The target is a Holliday junction resolvase from Acetobacteraceae.

Target sequence: MVIPGPAKGKGRPRFGGGRVFTDKSTQIAEAWIKHCAINQVGHLNLDGPVSVEMIIDIMPAPSWSKKKREAALAGGLHATGKPDVDNVSKTVLDALNGILWRDDAQVCDLHVRRRYAPVSQTLMVVTPL

Starting minibinder sequence: SREREELRRLLEEFKRRLRRYIRRQRRIMSDEEFKADVEDAIAVVKMIERYIAEGEMTVEILREYLRILEGV

Backbone model:
Amino acid sequence: MVIPGPAKGKGRPRFGGGRVFTDKSTQIAEAWIKHCAINQVGHLNLDGPVSVEMIIDIMPAPSWSKKKREAALAGGLHATGKPDVDNVSKTVLDALNGILWRDDAQVCDLHVRRRYAPVSQTLMVVTPL
Amino acid sequence: SREREELRRLLEEFKRRLRRYIRRQRRIMSDEEFKADVEDAIAVVKMIERYIAEGEMTVEILREYLRILEGV
Repeated sequence: MVIPGPAKGKGRPRFGGGRVFTDKSTQIAEAWIKHCAINQVGHLNLDGPVSVEMIIDIMPAPSWSKKKREAALAGGLHATGKPDVDNVSKTVLDALNGILWRDDAQVCDLHVRRRYAPVSQTLMVVTPL
Repeated sequence: SREREELRRLLEEFKRRLRRYIRRQRRIMSDEEFKADVEDAIAVVKMIERYIAEGEMTVEILREYLRILEGV
């Protein structure tokens, strides 16, 4: 399954009287993840334990030198920094409740990595156990 | 086509609501929070524009985005 576009982590909680776009951005990202899942695999509603493999593709910054971009795409640079791998995986798994599974507590194996790639996207493989 | 025209109309409405929403929240956020929200908004709009051009966006999902921006 492929989720096109830049990965989005969950927004930070805020104290105060107002809402910020970060919460709306998270909701929009979750709606997009649901849309991609329904269109590509449908409402699987898997029962029982599930294994998930996730690859977060990060497009190198346009400001990078050609040499640095080429090194990154060839696997010579590790994709560190934001958004945090754990925040992204939480957003994706939560968004898929009621679609791929009833509850993401069914996920007992989770393998997530980040890498540089030509386009930003999130790849995932879901394997019933 | 009729669907593509509707998608473009909904995208322009989404942009209008998004700008209003961010502008209203400006008073209660730091400069750094505001900058981050603007950057996120630009990324979302670019993503929607790409998916309309590729034929992957539907009226249903774009209307859902509009509902999210309106809140309650």

All structures and binding effects described here come from computed models of the complex, and none has been measured.

## Design 1: binder positions 25, 28 and 68

The starting binder receives valine in place of both Gln25 and Ile28, and threonine in place of Ile68. The first two graze target Gly18, while Ile68 rests against target Lys24, Gln27 and Ile28. Predicted affinity falls, and no reliable binding orientation emerges. Lost hydrophobic contact at position 68 is a plausible cause, though it is not isolated.

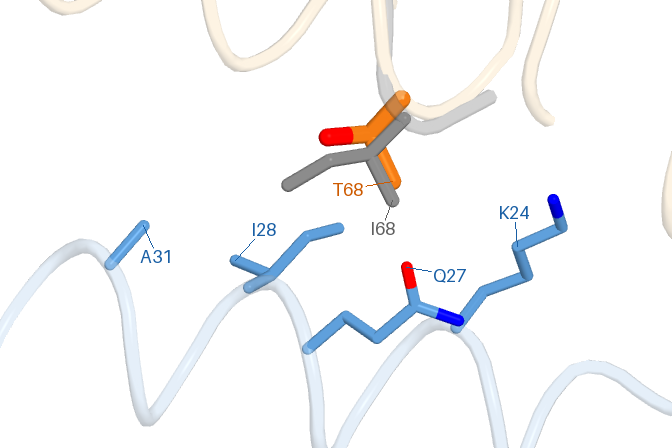
Threonine (orange) in place of Ile68 (gray), overlaid on the earlier pose, with target Lys24, Gln27, Ile28 and Ala31 (blue). Throughout, dashed lines are the polar contacts of just the one model drawn; the text counts only contacts that most of the models share.

## Design 2: binder positions 18, 40 and 68

Phenylalanine goes in place of Leu18, serine in place of Asp40 and methionine in place of Ile68. Leu18 and Asp40 touch target Phe21, and Asp40 forms a salt bridge with target Lys8. This is a poorer predicted binder than the start. It cannot be placed reliably, so there are no new contacts to explain why.

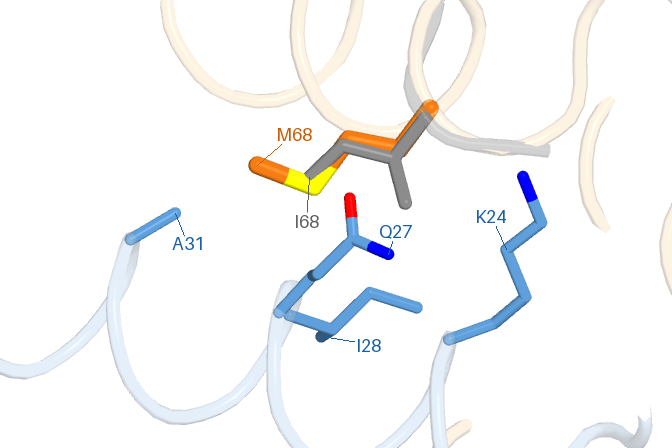
Methionine in place of Ile68, overlaid on the earlier pose beside target Lys24, Gln27 and Ile28.

## Design 3: binder position 33

The only substitution is aspartate in place of Glu33, which lies against target Arg14. Predicted affinity rises, making this the running best. Asp33 forms a salt bridge with Arg14 and touches target Arg19, although binder Tyr21 loses a hydrogen bond. The shorter side chain probably positions the same charge better.

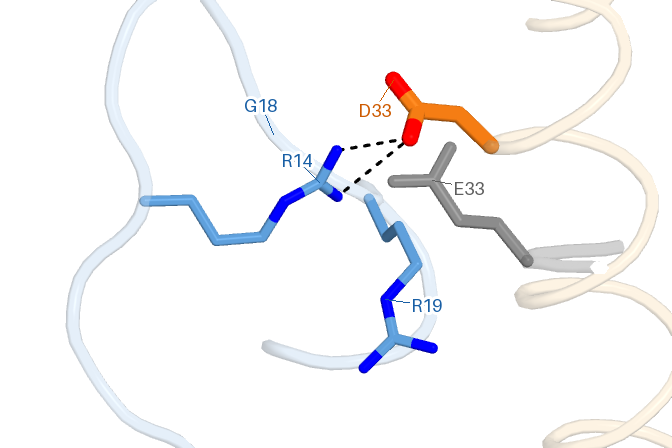
Aspartate in place of Glu33, with target Arg14, Gly18 and Arg19.

## Design 4: binder position 29

Valine stands in place of Met29, a loop residue that skims target Gly18, Arg19 and Val20. Predicted affinity is essentially unchanged, and methionine stays. Valine makes similarly faint contacts, suggesting that neither residue contributes much in this pose.

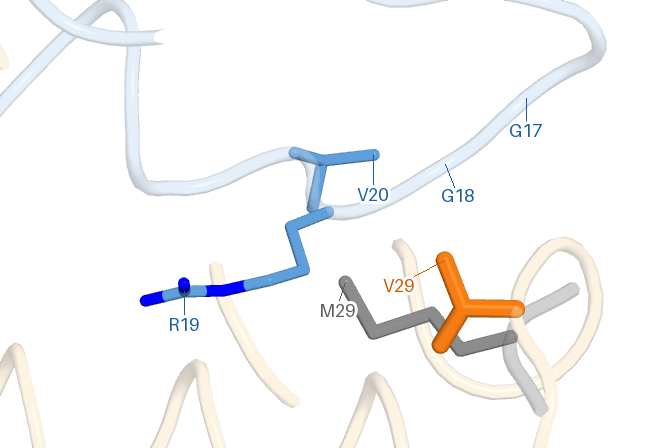
Valine in place of Met29, beside target Gly17 through Val20.

## Design 5: binder positions 37 and 51

The second helix takes glutamate in place of Asp37 and phenylalanine in place of Tyr51. Asp37 hydrogen-bonds to target Val20, Phe21 and Thr22, while Tyr51 meets target Pro4, Gly5 and Trp32. The calculation favors the pair, and both are kept. Glu37 adds a bond to the Thr22 backbone, perhaps through its longer reach. Phe51 preserves the ring's contacts, so the hydroxyl appears dispensable.

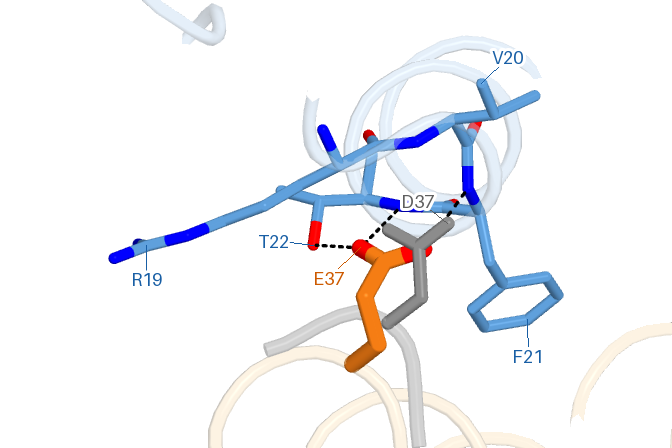
Glutamate in place of Asp37, beside target Arg19 through Thr22.

## Design 6: binder positions 37, 44 and 57

This design has glycine in place of the hydrogen-bonding Glu37, methionine in place of Val44 and valine in place of Met57. Val44 contacts target Phe21 and Ile28, and Met57 brushes target Trp32. Predicted affinity falls sharply below the running best. The binder shifts, and although Val57 engages Trp32, Met44 loses Phe21. Glycine forfeits the glutamate's hydrogen bonds and may also loosen the helix.

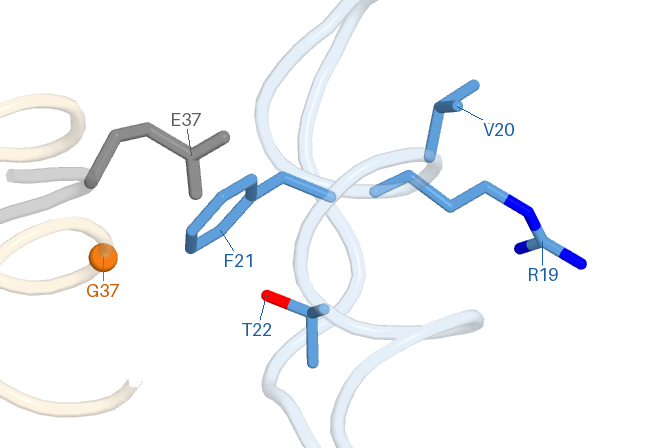
Glycine in place of Glu37, beside target Arg19 through Thr22.

## Design 7: binder positions 28, 41 and 56

Leucine goes in place of binder Ile28, Ala41 and Glu56. The first has no consistent partner, the second touches target Phe21, and the third grazes target Trp32 and His35. The predicted effect is positive, and all three carry forward.

The binder settles differently, with Leu41 against target Lys24 and Ser25, Leu56 on target Pro4, and Leu28 skimming target Phe15 and Gly16. Binder Glu37 now pairs with target Arg14, while binder Leu18 leaves Phe21. The gain may reflect this rearrangement as much as any one leucine.

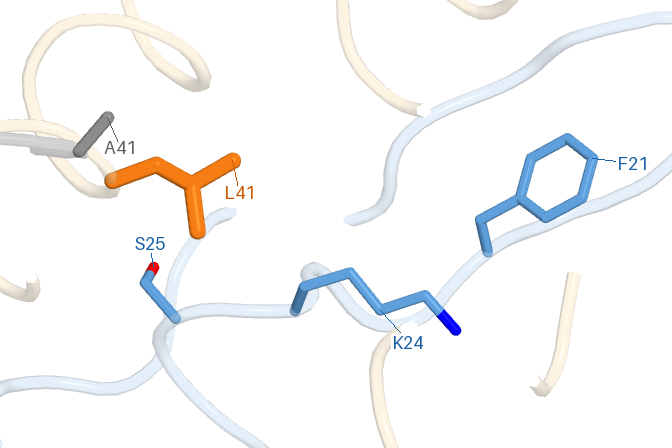
Leucine in place of Ala41, with target Phe21, Lys24 and Ser25.

## Design 8: binder positions 44, 50 and 58

Methionine in place of Val44 now accompanies asparagine in place of Arg50 and histidine in place of Thr58. Val44 sits against target Ser25 and Ile28, Arg50 lightly meets target Gly5 and Pro6, and Thr58 brushes target His35. The combination is strongly disfavored by the calculation. Met44 reaches target Ala29 and His58 engages His35, but binder Glu37 and Asp40 lose their salt bridges to target Arg14. The added contact apparently cannot compensate.

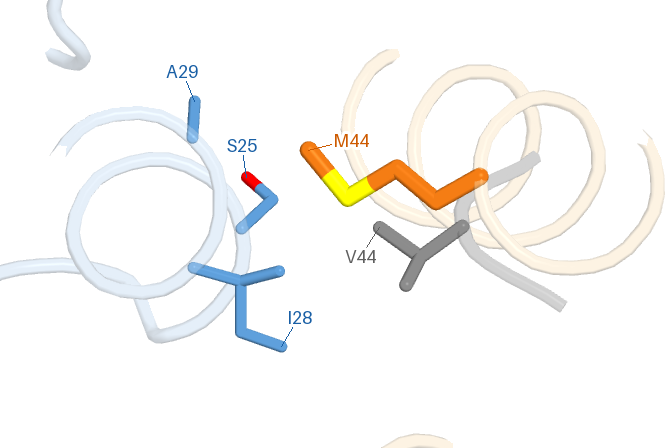
Methionine in place of Val44, with target Ser25, Ile28 and Ala29.

## Design 9: binder positions 21, 47 and 61

Histidine goes in place of Tyr21, glutamine in place of Met47 and leucine in place of Ile61. Tyr21 touches target Lys24, Met47 has no regular partner, and Ile61 lies against target Ala31, Trp32 and His35. This better predicted binder becomes the running best. His21 and Leu61 keep the same partners, Gln47 grazes target Gly5 and Pro6, and binder Tyr65 gains Ala31. The fit along the target helix may improve, but the contacts give no clear explanation.

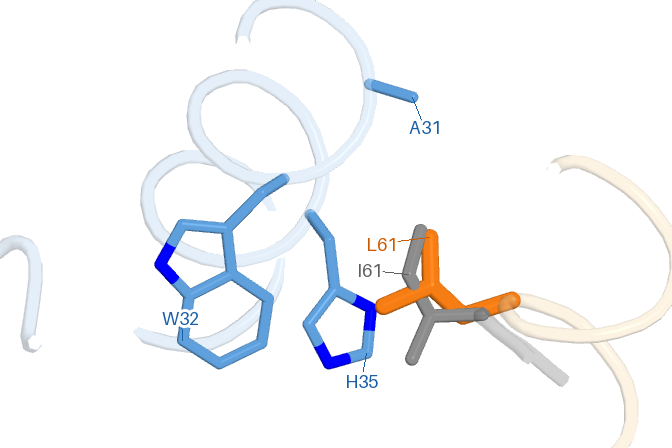
Leucine in place of Ile61, with target Ala31, Trp32 and His35.

## Design 10: binder positions 37, 68 and 72

The substitutions are tryptophan in place of Glu37, methionine in place of Ile68 and aspartate in place of Val72. Glu37 pairs with target Arg14, and the other two hydrogen-bond to target Lys24 through their backbones. Together the changes are expected to hurt. Met68 retains isoleucine's contacts, but Trp37 finds no stable partner, Asp72 loses the backbone bond, and binder Asp40 also loses its pairing with Arg14. These polar losses are the likely cost.

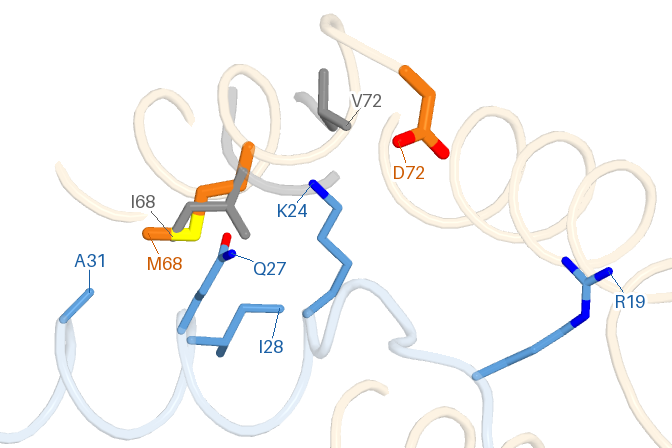
Methionine in place of Ile68 and aspartate in place of Val72, with target Lys24, Gln27 and Ile28.

## Design 11: binder position 29

Arginine is tried in place of Met29, which now leans on target Arg14. The predicted effect is neutral, so the running best stands. Arg29 keeps that contact despite the like charges. Binder Glu37 and Asp40 lose their salt bridges to Arg14, perhaps offset by new hydrogen bonds from Glu37 to the backbone of target Lys24 and Ser25.

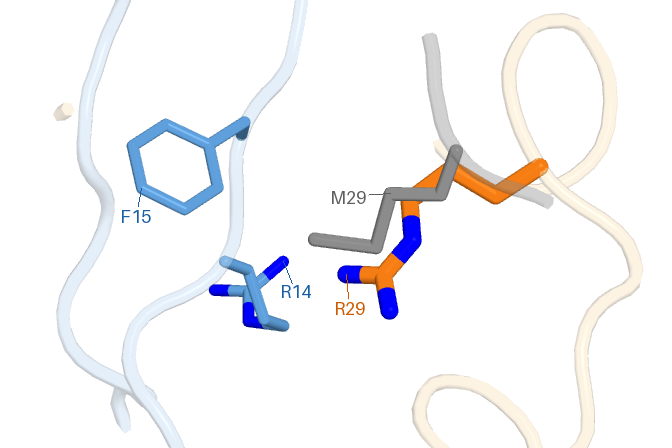
Arginine in place of Met29, with target Arg14 and Phe15.

## Design 12: binder positions 41, 56 and 65

Methionine stands in place of Leu41, glutamine in place of Leu56 and tryptophan in place of Tyr65. Leu41 by now only skims target Lys24 and Ser25, Leu56 contacts target Pro4, and Tyr65 covers target Ile28 and Ala31. Predicted affinity falls steeply. The binder moves, bringing Met41 onto target Phe21, while Trp65 trades Ala31 for target Trp32 and Gln56 scarcely reaches Pro4. The move also costs contacts with target Arg14, which may contribute to the decline.

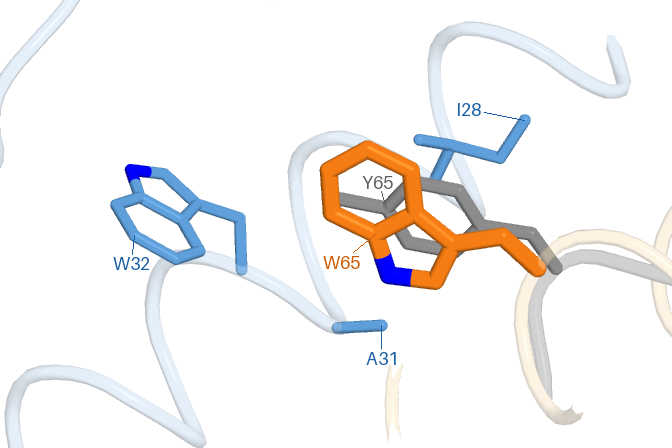
Tryptophan in place of Tyr65, with target Ile28, Ala31 and Trp32.

## Design 13: binder positions 14 and 65

Leucine in place of Phe14 and isoleucine in place of Tyr65 alter two aromatic residues that touch target Ile28. The result is a much poorer predicted binder. Leu14 makes no lasting contact, and Ile65 keeps Ile28 but loses target Ala31. The smaller side chains probably leave this hydrophobic patch less well covered.

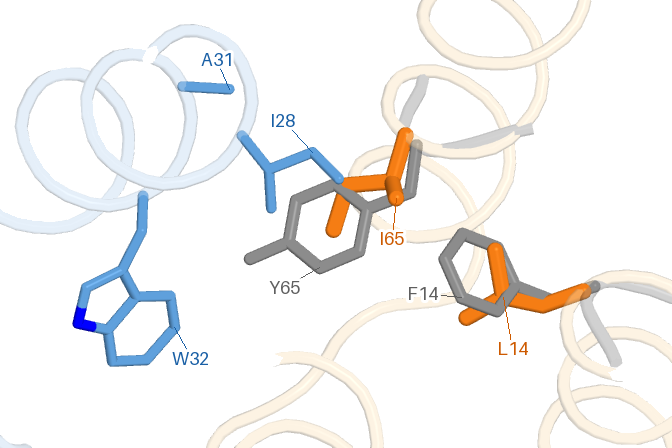
Isoleucine in place of Tyr65 and leucine in place of Phe14, with target Ile28, Ala31 and Trp32.

## Design 14: binder position 61

Tyrosine alone goes in place of Leu61, which nestles among target Ala31, Trp32 and His35. The predicted effect is strongly negative. Tyr61 gains a hydrogen bond to target Asn39 but loses Ala31, and binder Asp40 switches from target Arg14 to Lys8. Since isoleucine and leucine both reach Ala31, the site seems to suit a compact aliphatic group better than a long ring.

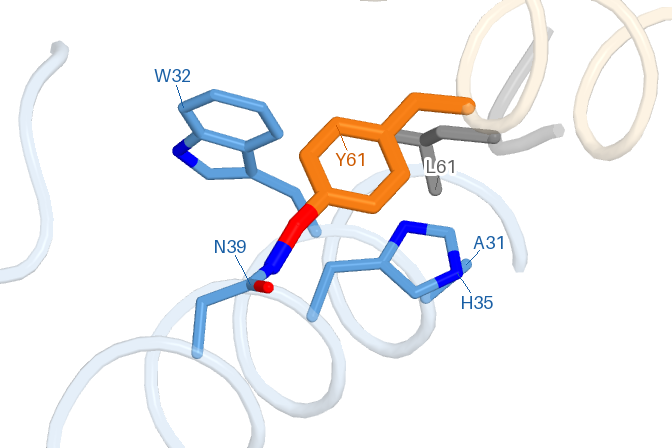
Tyrosine in place of Leu61, with target Ala31, Trp32, His35 and Asn39.

## Design 15: binder positions 56, 68 and 69

This design carries phenylalanine in place of Leu56, asparagine in place of Ile68 and aspartate in place of Leu69. Leu56 meets target Pro4, Ile68 rests on target Gln27 and Ile28, and Leu69 brushes target Lys24. The calculation heavily disfavors the set and yields no trustworthy pose. Polar groups may spoil the third helix's hydrophobic face, though no modelled contacts confirm this.

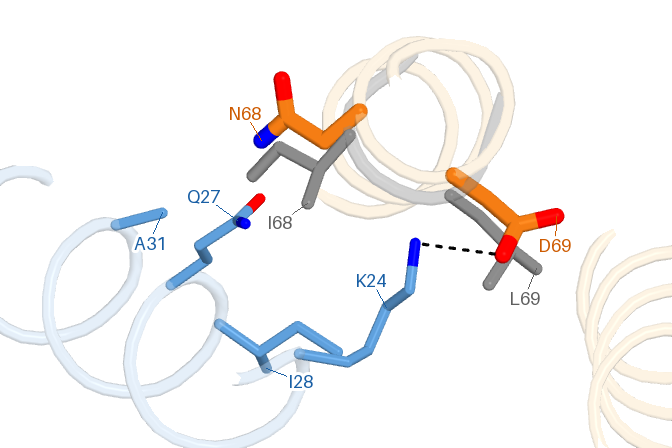
Asparagine in place of Ile68 and aspartate in place of Leu69, with target Lys24, Gln27 and Ile28.

## Design 16: binder positions 25, 29 and 71

Methionine goes in place of Gln25, tyrosine in place of Met29 and alanine in place of Gly71. Gln25 lacks a consistent partner, Met29 touches target Arg14, and the Gly71 backbone bonds to target Lys24. Predicted affinity rises, giving a new running best.

Tyr29 lies against target Arg14, Phe21 and Asp23 and hydrogen-bonds to Asp23. Binder Asp33 takes over the Arg14 salt bridge from Glu37 and Asp40. Met25 and Ala71 add no contacts, so tyrosine's ring and hydroxyl offer a plausible explanation, but the three substitutions are not tested separately.

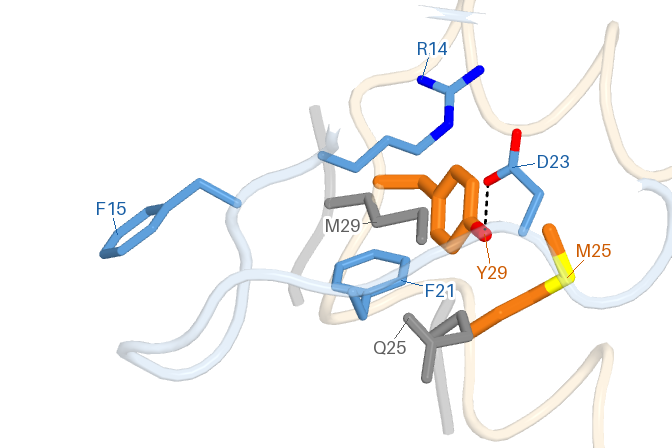
Tyrosine in place of Met29 and methionine in place of Gln25, with target Arg14, Phe21 and Asp23.

## Design 17: binder positions 21, 28 and 68

The binder takes leucine in place of His21 and valine in place of both Leu28 and Ile68. His21 touches target Lys24, Leu28 meets target Gly16 and Phe21, and Ile68 contacts target Gln27 and Ile28. These changes are expected to hurt and are dropped. Leu21 and Val68 retain the old partners, while Val28 loses Gly16. The shorter valines may fill the interface less completely.

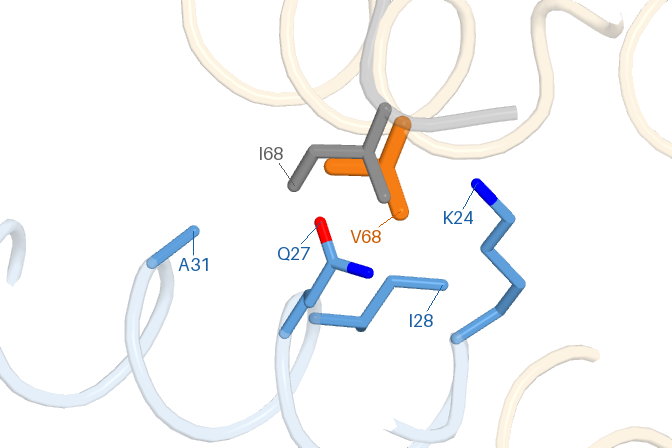
Valine in place of Ile68, with target Lys24, Gln27, Ile28 and Ala31.

## What the predictions favor

Design 16 is the best overall, a far better predicted binder than the start, with a confidently modelled interface.

Final sequence: SREREELRRLLEEFKRRLRRHIRRMRRLYSDEDFKAEVEDLIAVVKQIERFIAEGLMTVELLREYLRILEAV

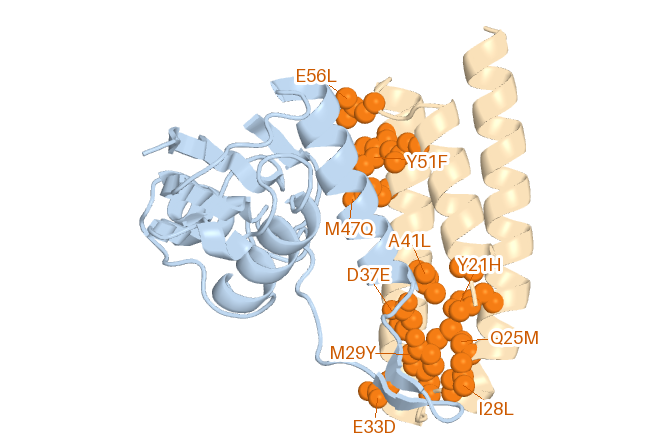
The final complex, with the target pale blue, the binder pale orange and side chains that differ from the start as orange spheres.

The predictions favor hydrophobic coverage of the target helix bearing Ile28, Ala31 and Trp32. The binder supplies it through aromatic Phe14 and Tyr65, small Val44, and aliphatic Leu61 and Ile68, while Phe51 and Leu56 extend the coverage to target Pro4. Nearby, the models favor well-placed polar groups: binder Asp33 and Asp40 pair with target Arg14 and Lys8, binder Glu37 hydrogen-bonds to the target backbone, and binder Tyr29 bonds to target Asp23.

The clearest substitution to avoid is tyrosine at binder position 61, which is strongly disfavored on its own. With less certainty, because they occur only in combinations, the predictions also discourage removing the acid at 37, placing methionine at 44, giving up the rings at 14 and 65, and replacing Ile68, particularly with a polar residue.